# Design review of a minibinder against a bacterial DUF86 domain-containing protein

The starting design is a 65-residue helical minibinder that lays its first and third helices against a largely helical face of the target, a bacterial DUF86 domain-containing protein. Binding has not been measured; every structure and effect described here is a computed prediction.

Target sequence: MKDPKKVLKEVKTHLEMVKYEKERIEERGLNPDILEEKDFLILLDAFIFRFIKLQSSIGEKLFPLLYEFLTGRDYTEVTFIDILNALEKYKIIPSAEYWRKLRKLRNEFVHIYPWETDLKLEAVKRALEEVPKIEAIVKKIEEVLNV

Starting design: MELTAEEYLYKAFTEDFDEEQYEIIEEMLKILQKKGYDKAEAISLAMRIYYANQDNPEEALKEVE

Computed backbone of the complex, before any changes:
Amino acid sequence: MKDPKKVLKEVKTHLEMVKYEKERIEERGLNPDILEEKDFLILLDAFIFRFIKLQSSIGEKLFPLLYEFLTGRDYTEVTFIDILNALEKYKIIPSAEYWRKLRKLRNEFVHIYPWETDLKLEAVKRALEEVPKIEAIVKKIEEVLNV
Amino acid sequence: MELTAEEYLYKAFTEDFDEEQYEIIEEMLKILQKKGYDKAEAISLAMRIYYANQDNPEEALKEVE
């Protein structure tokens, strides 16, 4: 069985890079003029990759292990929604619905073609707003795991 | 030496891949660049195809041919 503290270390690495990229993006500003700047479009894609990894590492790797840590029950015997509902009860996440919305945003990035830059920009704007909320969740998990 | 923007993007995509995943992604990028995508476009498209196949690089590779 994987150690949730090792997965948390991976998650924190993704979070730090996402925060760095968020700061670089916000310093420049998000407006249609950026669509003509290749290096900035590349920065947006790096943020997208890191956001996908951040969300996925938390939801797919960390949450099941955290569920077992908190409940003593085998995560393979319950559904993902059962895991989210339990984490909501432990106040790790604000709601199961919130996490499902984050997962939907992550999935939007997968379906946006590289040349659909307007759609990409709008999705990035929404993801930037989620970064502080994800950081708060990670800090709560750190407290629970006593790290 | 600082990373170029394209090198930064490549690292962001591949940094936690194992050796087998890395080799498959390199092959995808080679195919996509032969089809006329520049390196940054190829990386972005490879990422899309990779994650659309639920993190299965072998299925993603089949999709690019």

Residues belong to the binder unless marked as the target's. On helix 1, A5, L9, A12 and F13 cover a strip containing target I42, A46 and F49, and Y8 hydrogen-bonds to target E21. E15, D16 and D38 form salt bridges with target R50, K53 and K38, respectively. On helix 3, S44 hydrogen-bonds to target D45, while L45, M47, R48 and Y51 span target F49, I52, V110 and the target loop around P114. This design is the first lead, and each mutant is built on the current lead and compared with it.

1. A12M, D38E, Y51M and D55Q together are likely detrimental to binding. M12 still rests on target A46 and R50 but loses the backbone hydrogen bond to target K53. E38 keeps its charge yet drops the salt bridge to target K38. M51 gains target F49 as F13 loses it, and loop position 55 stays unengaged. The lost polar contacts may explain the decline, and the lead is unchanged.

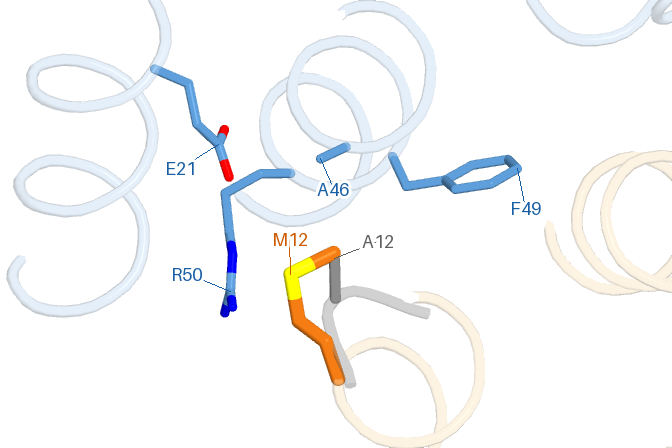
A12M near target E21, A46, F49 and R50, with the old side chain gray, the new one orange and target residues blue. In every panel, a dashed line is a polar contact in that particular model; only those that persist from model to model count as bonds in the text.

2. Probably, D38T with S44R leaves the binder holding the target less tightly. R44 turns the hydrogen bond with target D45 into a salt bridge, while neutral T38 gives up the one with target K38. The new ion pair apparently cannot repay that loss, or the cost of fitting arginine into the interface. Neither edit is kept.

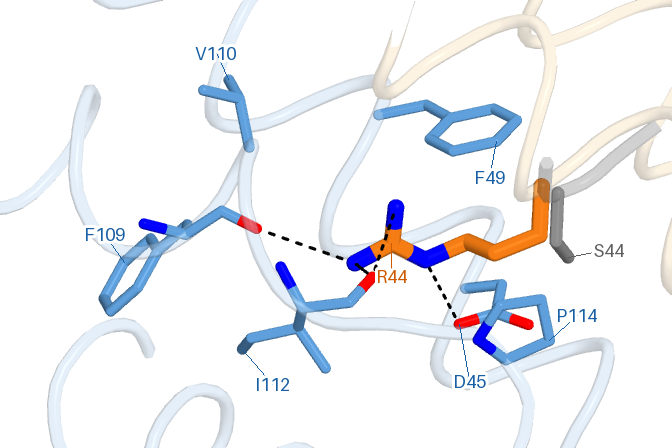
S44R among target D45, F49, V110 and P114.

3. With L9K, A12G, D38Y and R48G, affinity will probably decrease sharply. The mutant cannot be placed reliably on the target, so the old contacts are the only guide. Lysine puts a charge where L9 lay against target I42, A46 and F49, tyrosine removes the charge paired with target K38, and the glycines may loosen both contact helices. The set is dropped.

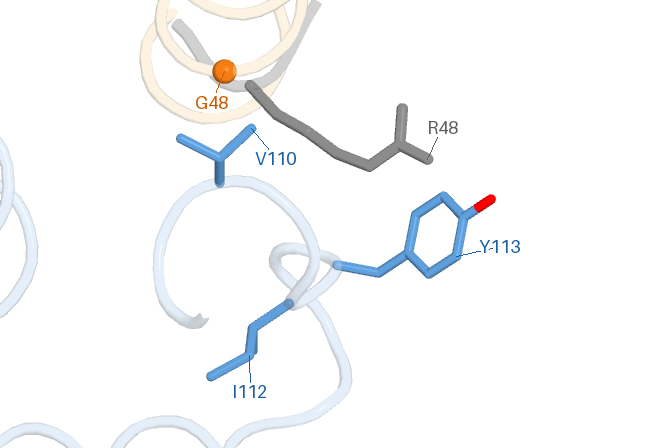
R48G laid onto the earlier design's pose, beside target V110, I112 and Y113.

4. A12V, F13Y, E15K and R48N are likely very detrimental relative to the current lead, and are not adopted. No dependable binding mode emerges. E15K is a natural suspect, since it faces target R50 with a like charge, but the contacts of F13 with target F49 and of R48 with target V110 are also at stake. No single edit can be blamed.

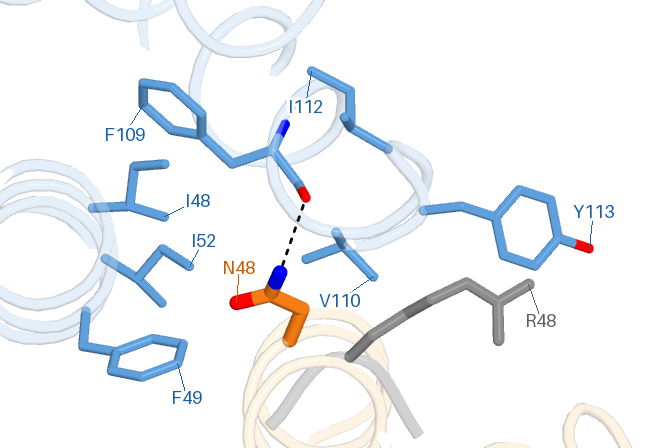
R48N with target F109, V110, I112 and Y113.

5. A12D with I43L probably loosens binding, and the lead stands. D12 forms a salt bridge with target R50 but also sits close to target E21, whose negative charge may offset the gain. On helix 3, L43 loses isoleucine's glancing contact with target F49. L9 also comes off that ring, and M47 leaves target I52.

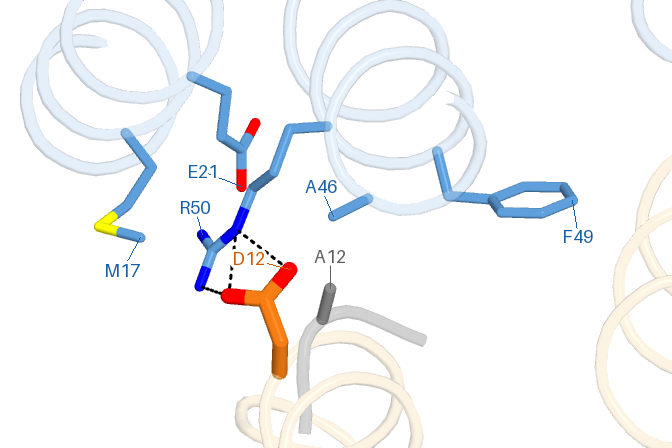
A12D near target E21, A46, F49 and R50.

6. Given A12Y and S44L, affinity will probably fall a long way. The model finds no convincing arrangement for the complex. Both edits enlarge small interface residues, one against target A46 and R50 and the other against target D45 and P114, so crowding is a plausible cause. Both are discarded.

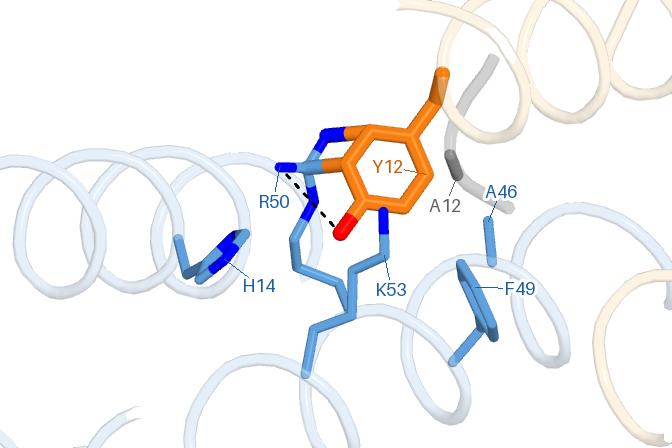
A12Y with target H14, A46, F49, R50 and K53.

7. A52I with D55N is likely neutral for binding. Near the end of helix 3, I52 rests on target V110 and H111, where alanine only grazed the former, and N55 stays free. Meanwhile F13 loses target F49 and M47 loses target I52, which may cancel the benefit. The starting design remains the lead.

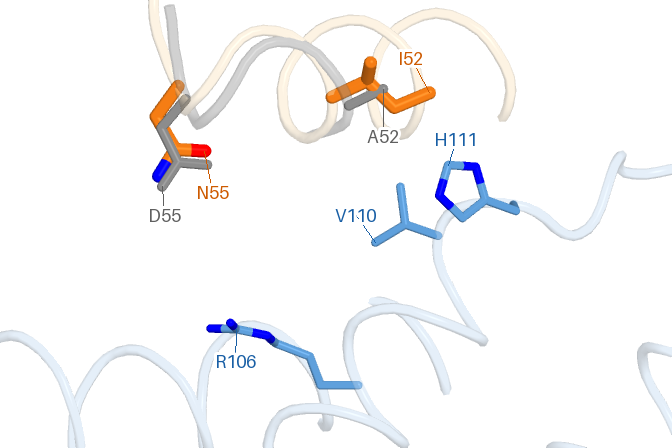
A52I and D55N with target R106, V110 and H111.

8. Probably, A12V with S44V leaves the binder holding the target more tightly. V12 trades target A46 for F49, keeping its contact with target R50 and its backbone bond to target K53. V44 gives up serine's hydrogen bond but lies against target D45, F49 and P114. Compact nonpolar groups from both helices now meet the same aromatic ring, a likely source of the gain. E15 also picks up target K53, as F13 loses its backbone bond there. This mutant becomes the current lead.

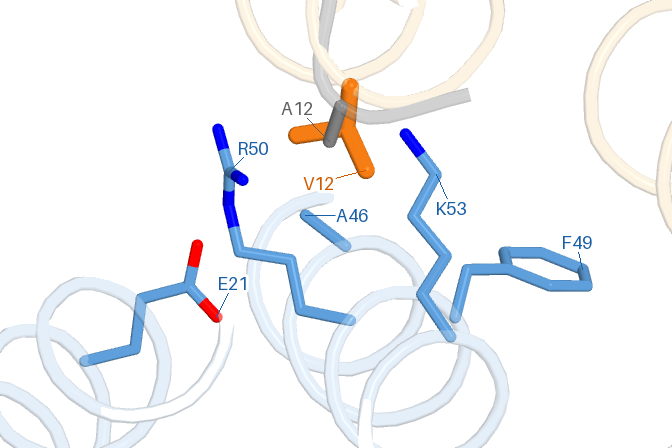
A12V among target A46, F49, R50 and K53.

9. With E6Y, V12I, D16N and Y37A, affinity will probably drop steeply. The binder's position becomes uncertain. D16N removes a charge paired with target K53, and Y37A removes the ring that lay on target W115. I12 may crowd target F49, while Y6 adds bulk near target I42. These effects cannot be separated, and none of the edits is kept.

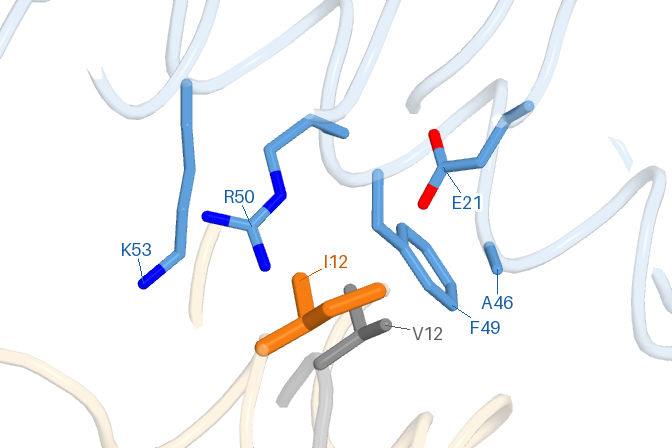
V12I near target A46, F49, R50 and K53.

10. Y22K, L45I, M47Y and R48Q are likely beneficial for binding. Y47 spreads across target F49, I52 and V110, where methionine reached only the first. Q48 exchanges arginine's contacts with target H111 and Y113 for hydrogen bonds to the backbone of target V110 and I112, a task well suited to an amide. I45 keeps target P114 and shifts from target Y113 to W115, while K22 on helix 2 touches nothing on the target. Nearby, I43 settles on target F49 and Y51 bonds to target R106 and N107. The refitted helix 3 seems responsible, and all four edits enter the lead.

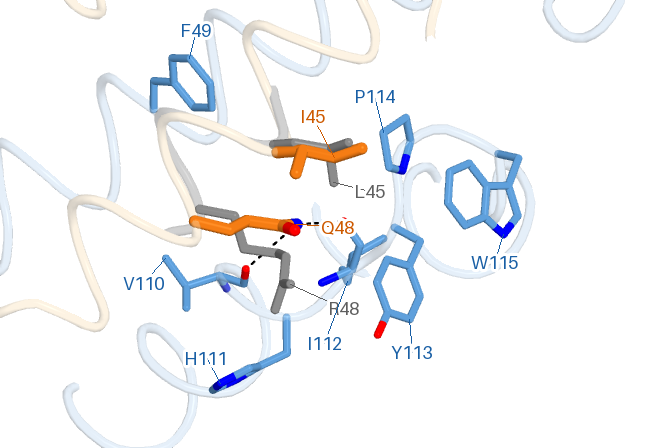
R48Q and L45I along target V110, I112, Y113, P114 and W115.

11. Y8S, A40M, V44L and Y47W probably leave binding far weaker. No trustworthy complex is predicted. Serine is likely too short to keep the bond from Y8 to target E21. The other edits enlarge helix 3 residues already in contact with target I42 or F49, and could push the helix away. The lead is retained.

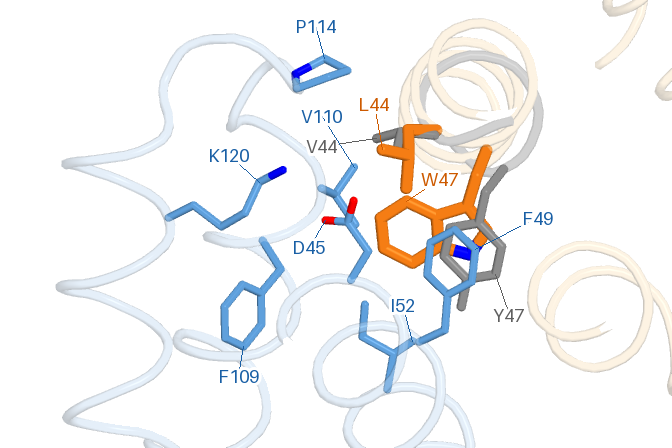
Y47W and V44L with target D45, F49, I52, V110 and P114.

12. With A52L and E59K, affinity will probably increase. L52 reaches target H111, where alanine had no lasting contact, and K59 on helix 4 stays clear of the target. Extra packing at the rim is the simplest explanation, though the charge reversal may contribute. The links from D16 to target K53 and from Y51 to target N107 lapse. Both edits are carried forward.

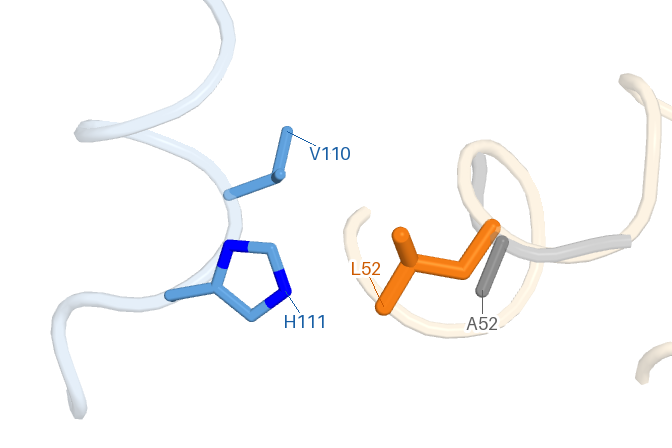
A52L beside target V110 and H111.

13. V12F with I45M is likely strongly detrimental to binding, and is set aside. F12 keeps valine's contacts and adds packing against target K53, while M45 adds target W115. Elsewhere, L9 loses target D45 and I43 loses target F49. The contacts hardly explain so large a drop, although the bulky ring may disturb how the helices sit.

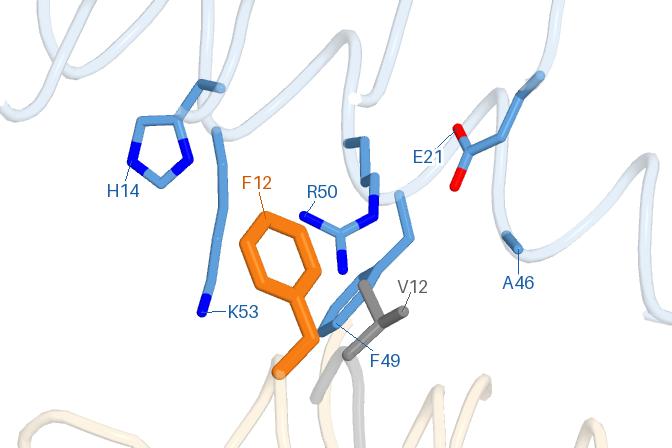
V12F among target H14, E21, F49, R50 and K53.

14. Probably, A5Q, L9V, V12I and Y51H leave the binder much less tightly bound. It has no well-defined placement. Helix 1 gains a longer polar group against target I42, loses reach at position 9 and grows beside target F49. Histidine also replaces the ring that met target I52, R106 and V110. Any of these could contribute, and the lead stays.

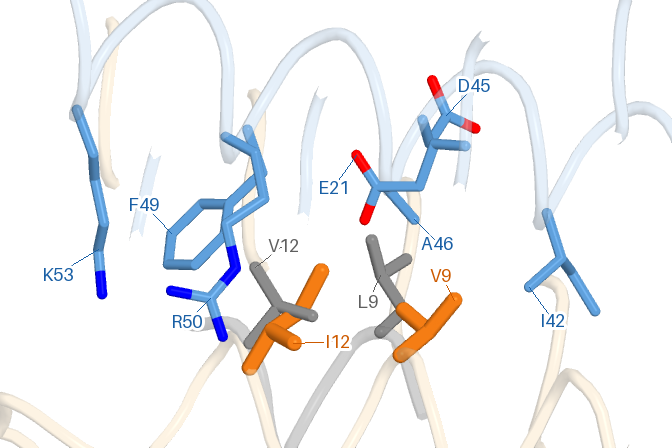
V12I and L9V with target I42, D45, A46, F49 and R50.

15. In the event of L9R and E15Q, affinity will probably decrease greatly. The model cannot settle on a bound orientation. Arginine might in principle pair with target D45, but it replaces a leucine otherwise surrounded by nonpolar target I42, A46 and F49. Neutral Q15 cannot keep the salt bridges to target R50 and K53. Both edits are dropped.

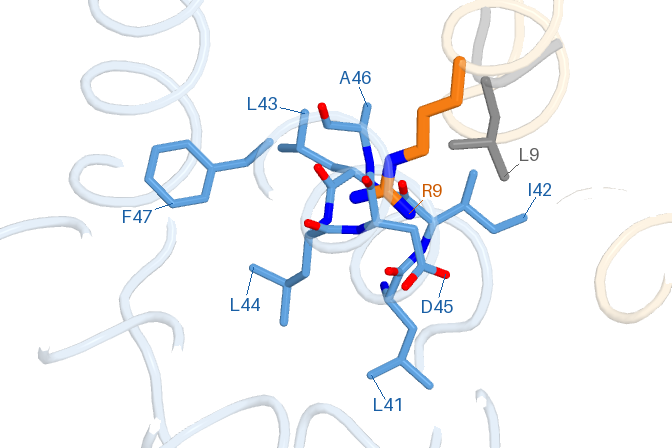
L9R laid onto the earlier design's pose, near target I42, D45 and A46.

16. K30D with Y51V is likely beneficial relative to the current lead. V51 keeps target I52 and V110 but gives up target R106, hydrogen bond included. V44 firms up its contact with target F49, and Q48 bonds to the backbone of target F109, suggesting that the smaller residue lets helix 3 sit better. D30 on helix 2 makes no contact, though an indirect effect is possible. Both edits join the lead.

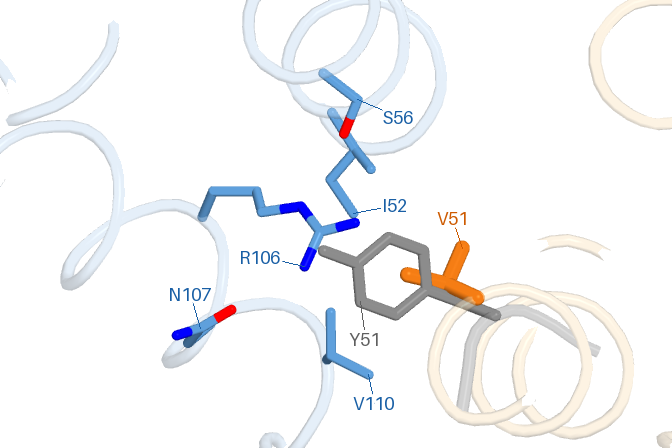
Y51V with target I52, R106, N107 and V110.

17. L3M with E41Q probably leaves binding about as tight as before. Position 3, in the opening loop, stays off the target. On helix 3, Q41 leans on target P114 just as glutamate did, so that contact seems not to need a charge. The lead is unchanged.

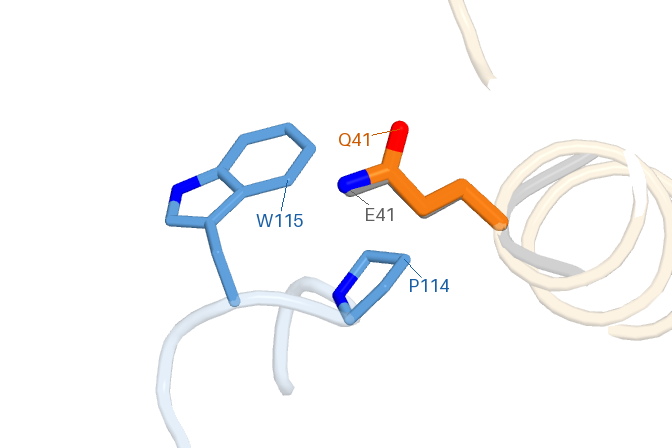
E41Q beside target P114 and W115.

18. With I49L and N56D, affinity will probably stay put. Neither position 49 on helix 3 nor position 56 in the following loop engages the target before or after, which fits the lack of effect. Neither edit is taken up.

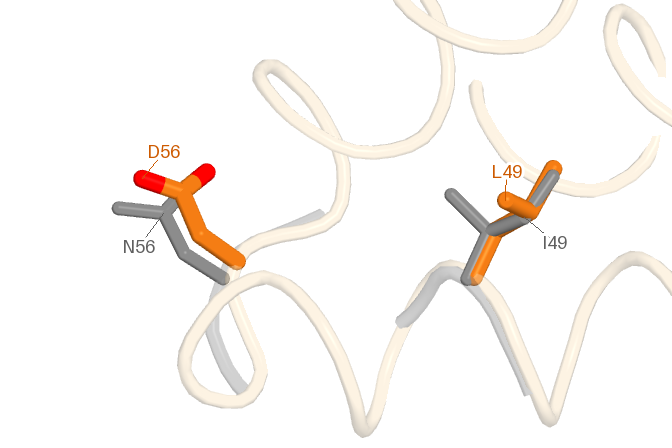
I49L and N56D, with no target residue near enough to draw.

The best design overall is mutant 16, which has a confidently modelled interface and is predicted to bind far better than the start. It carries A12V, Y22K, K30D, S44V, L45I, M47Y, R48Q, Y51V, A52L and E59K.

Final design: MELTAEEYLYKVFTEDFDEEQKEIIEEMLDILQKKGYDKAEAIVIAYQIYVLNQDNPEKALKEVE

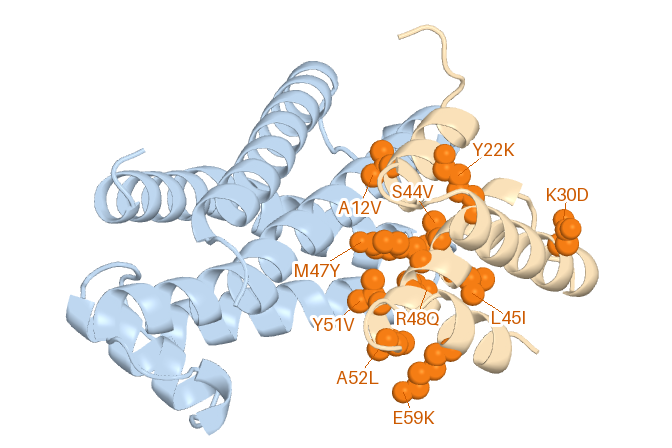
The whole final complex, with the target pale blue, the binder pale orange and side chains that differ from the start as orange spheres.

For this target, the predictions favor a nonpolar cluster around target F49, built from L9, V12 and F13 on helix 1 and I43, V44 and Y47 on helix 3. Valine suits positions 12 and 44 as a pair. Further along helix 3, they favor an amide at 48 to bond with the target backbone, and aliphatic residues at 45, 51 and 52 to cover target P114, I52 and V110. Around this core, the best design keeps Y8 for target E21, Y37 for target W115, E15 for target R50 and K53, and D38 for target K38.

The predictions argue against anything larger than valine at 12 or 44, a charge at 9 or 12, and loss of the acids at 15 and 38. Every mutant combines edits, so these cautions rest on recurring patterns rather than isolated effects.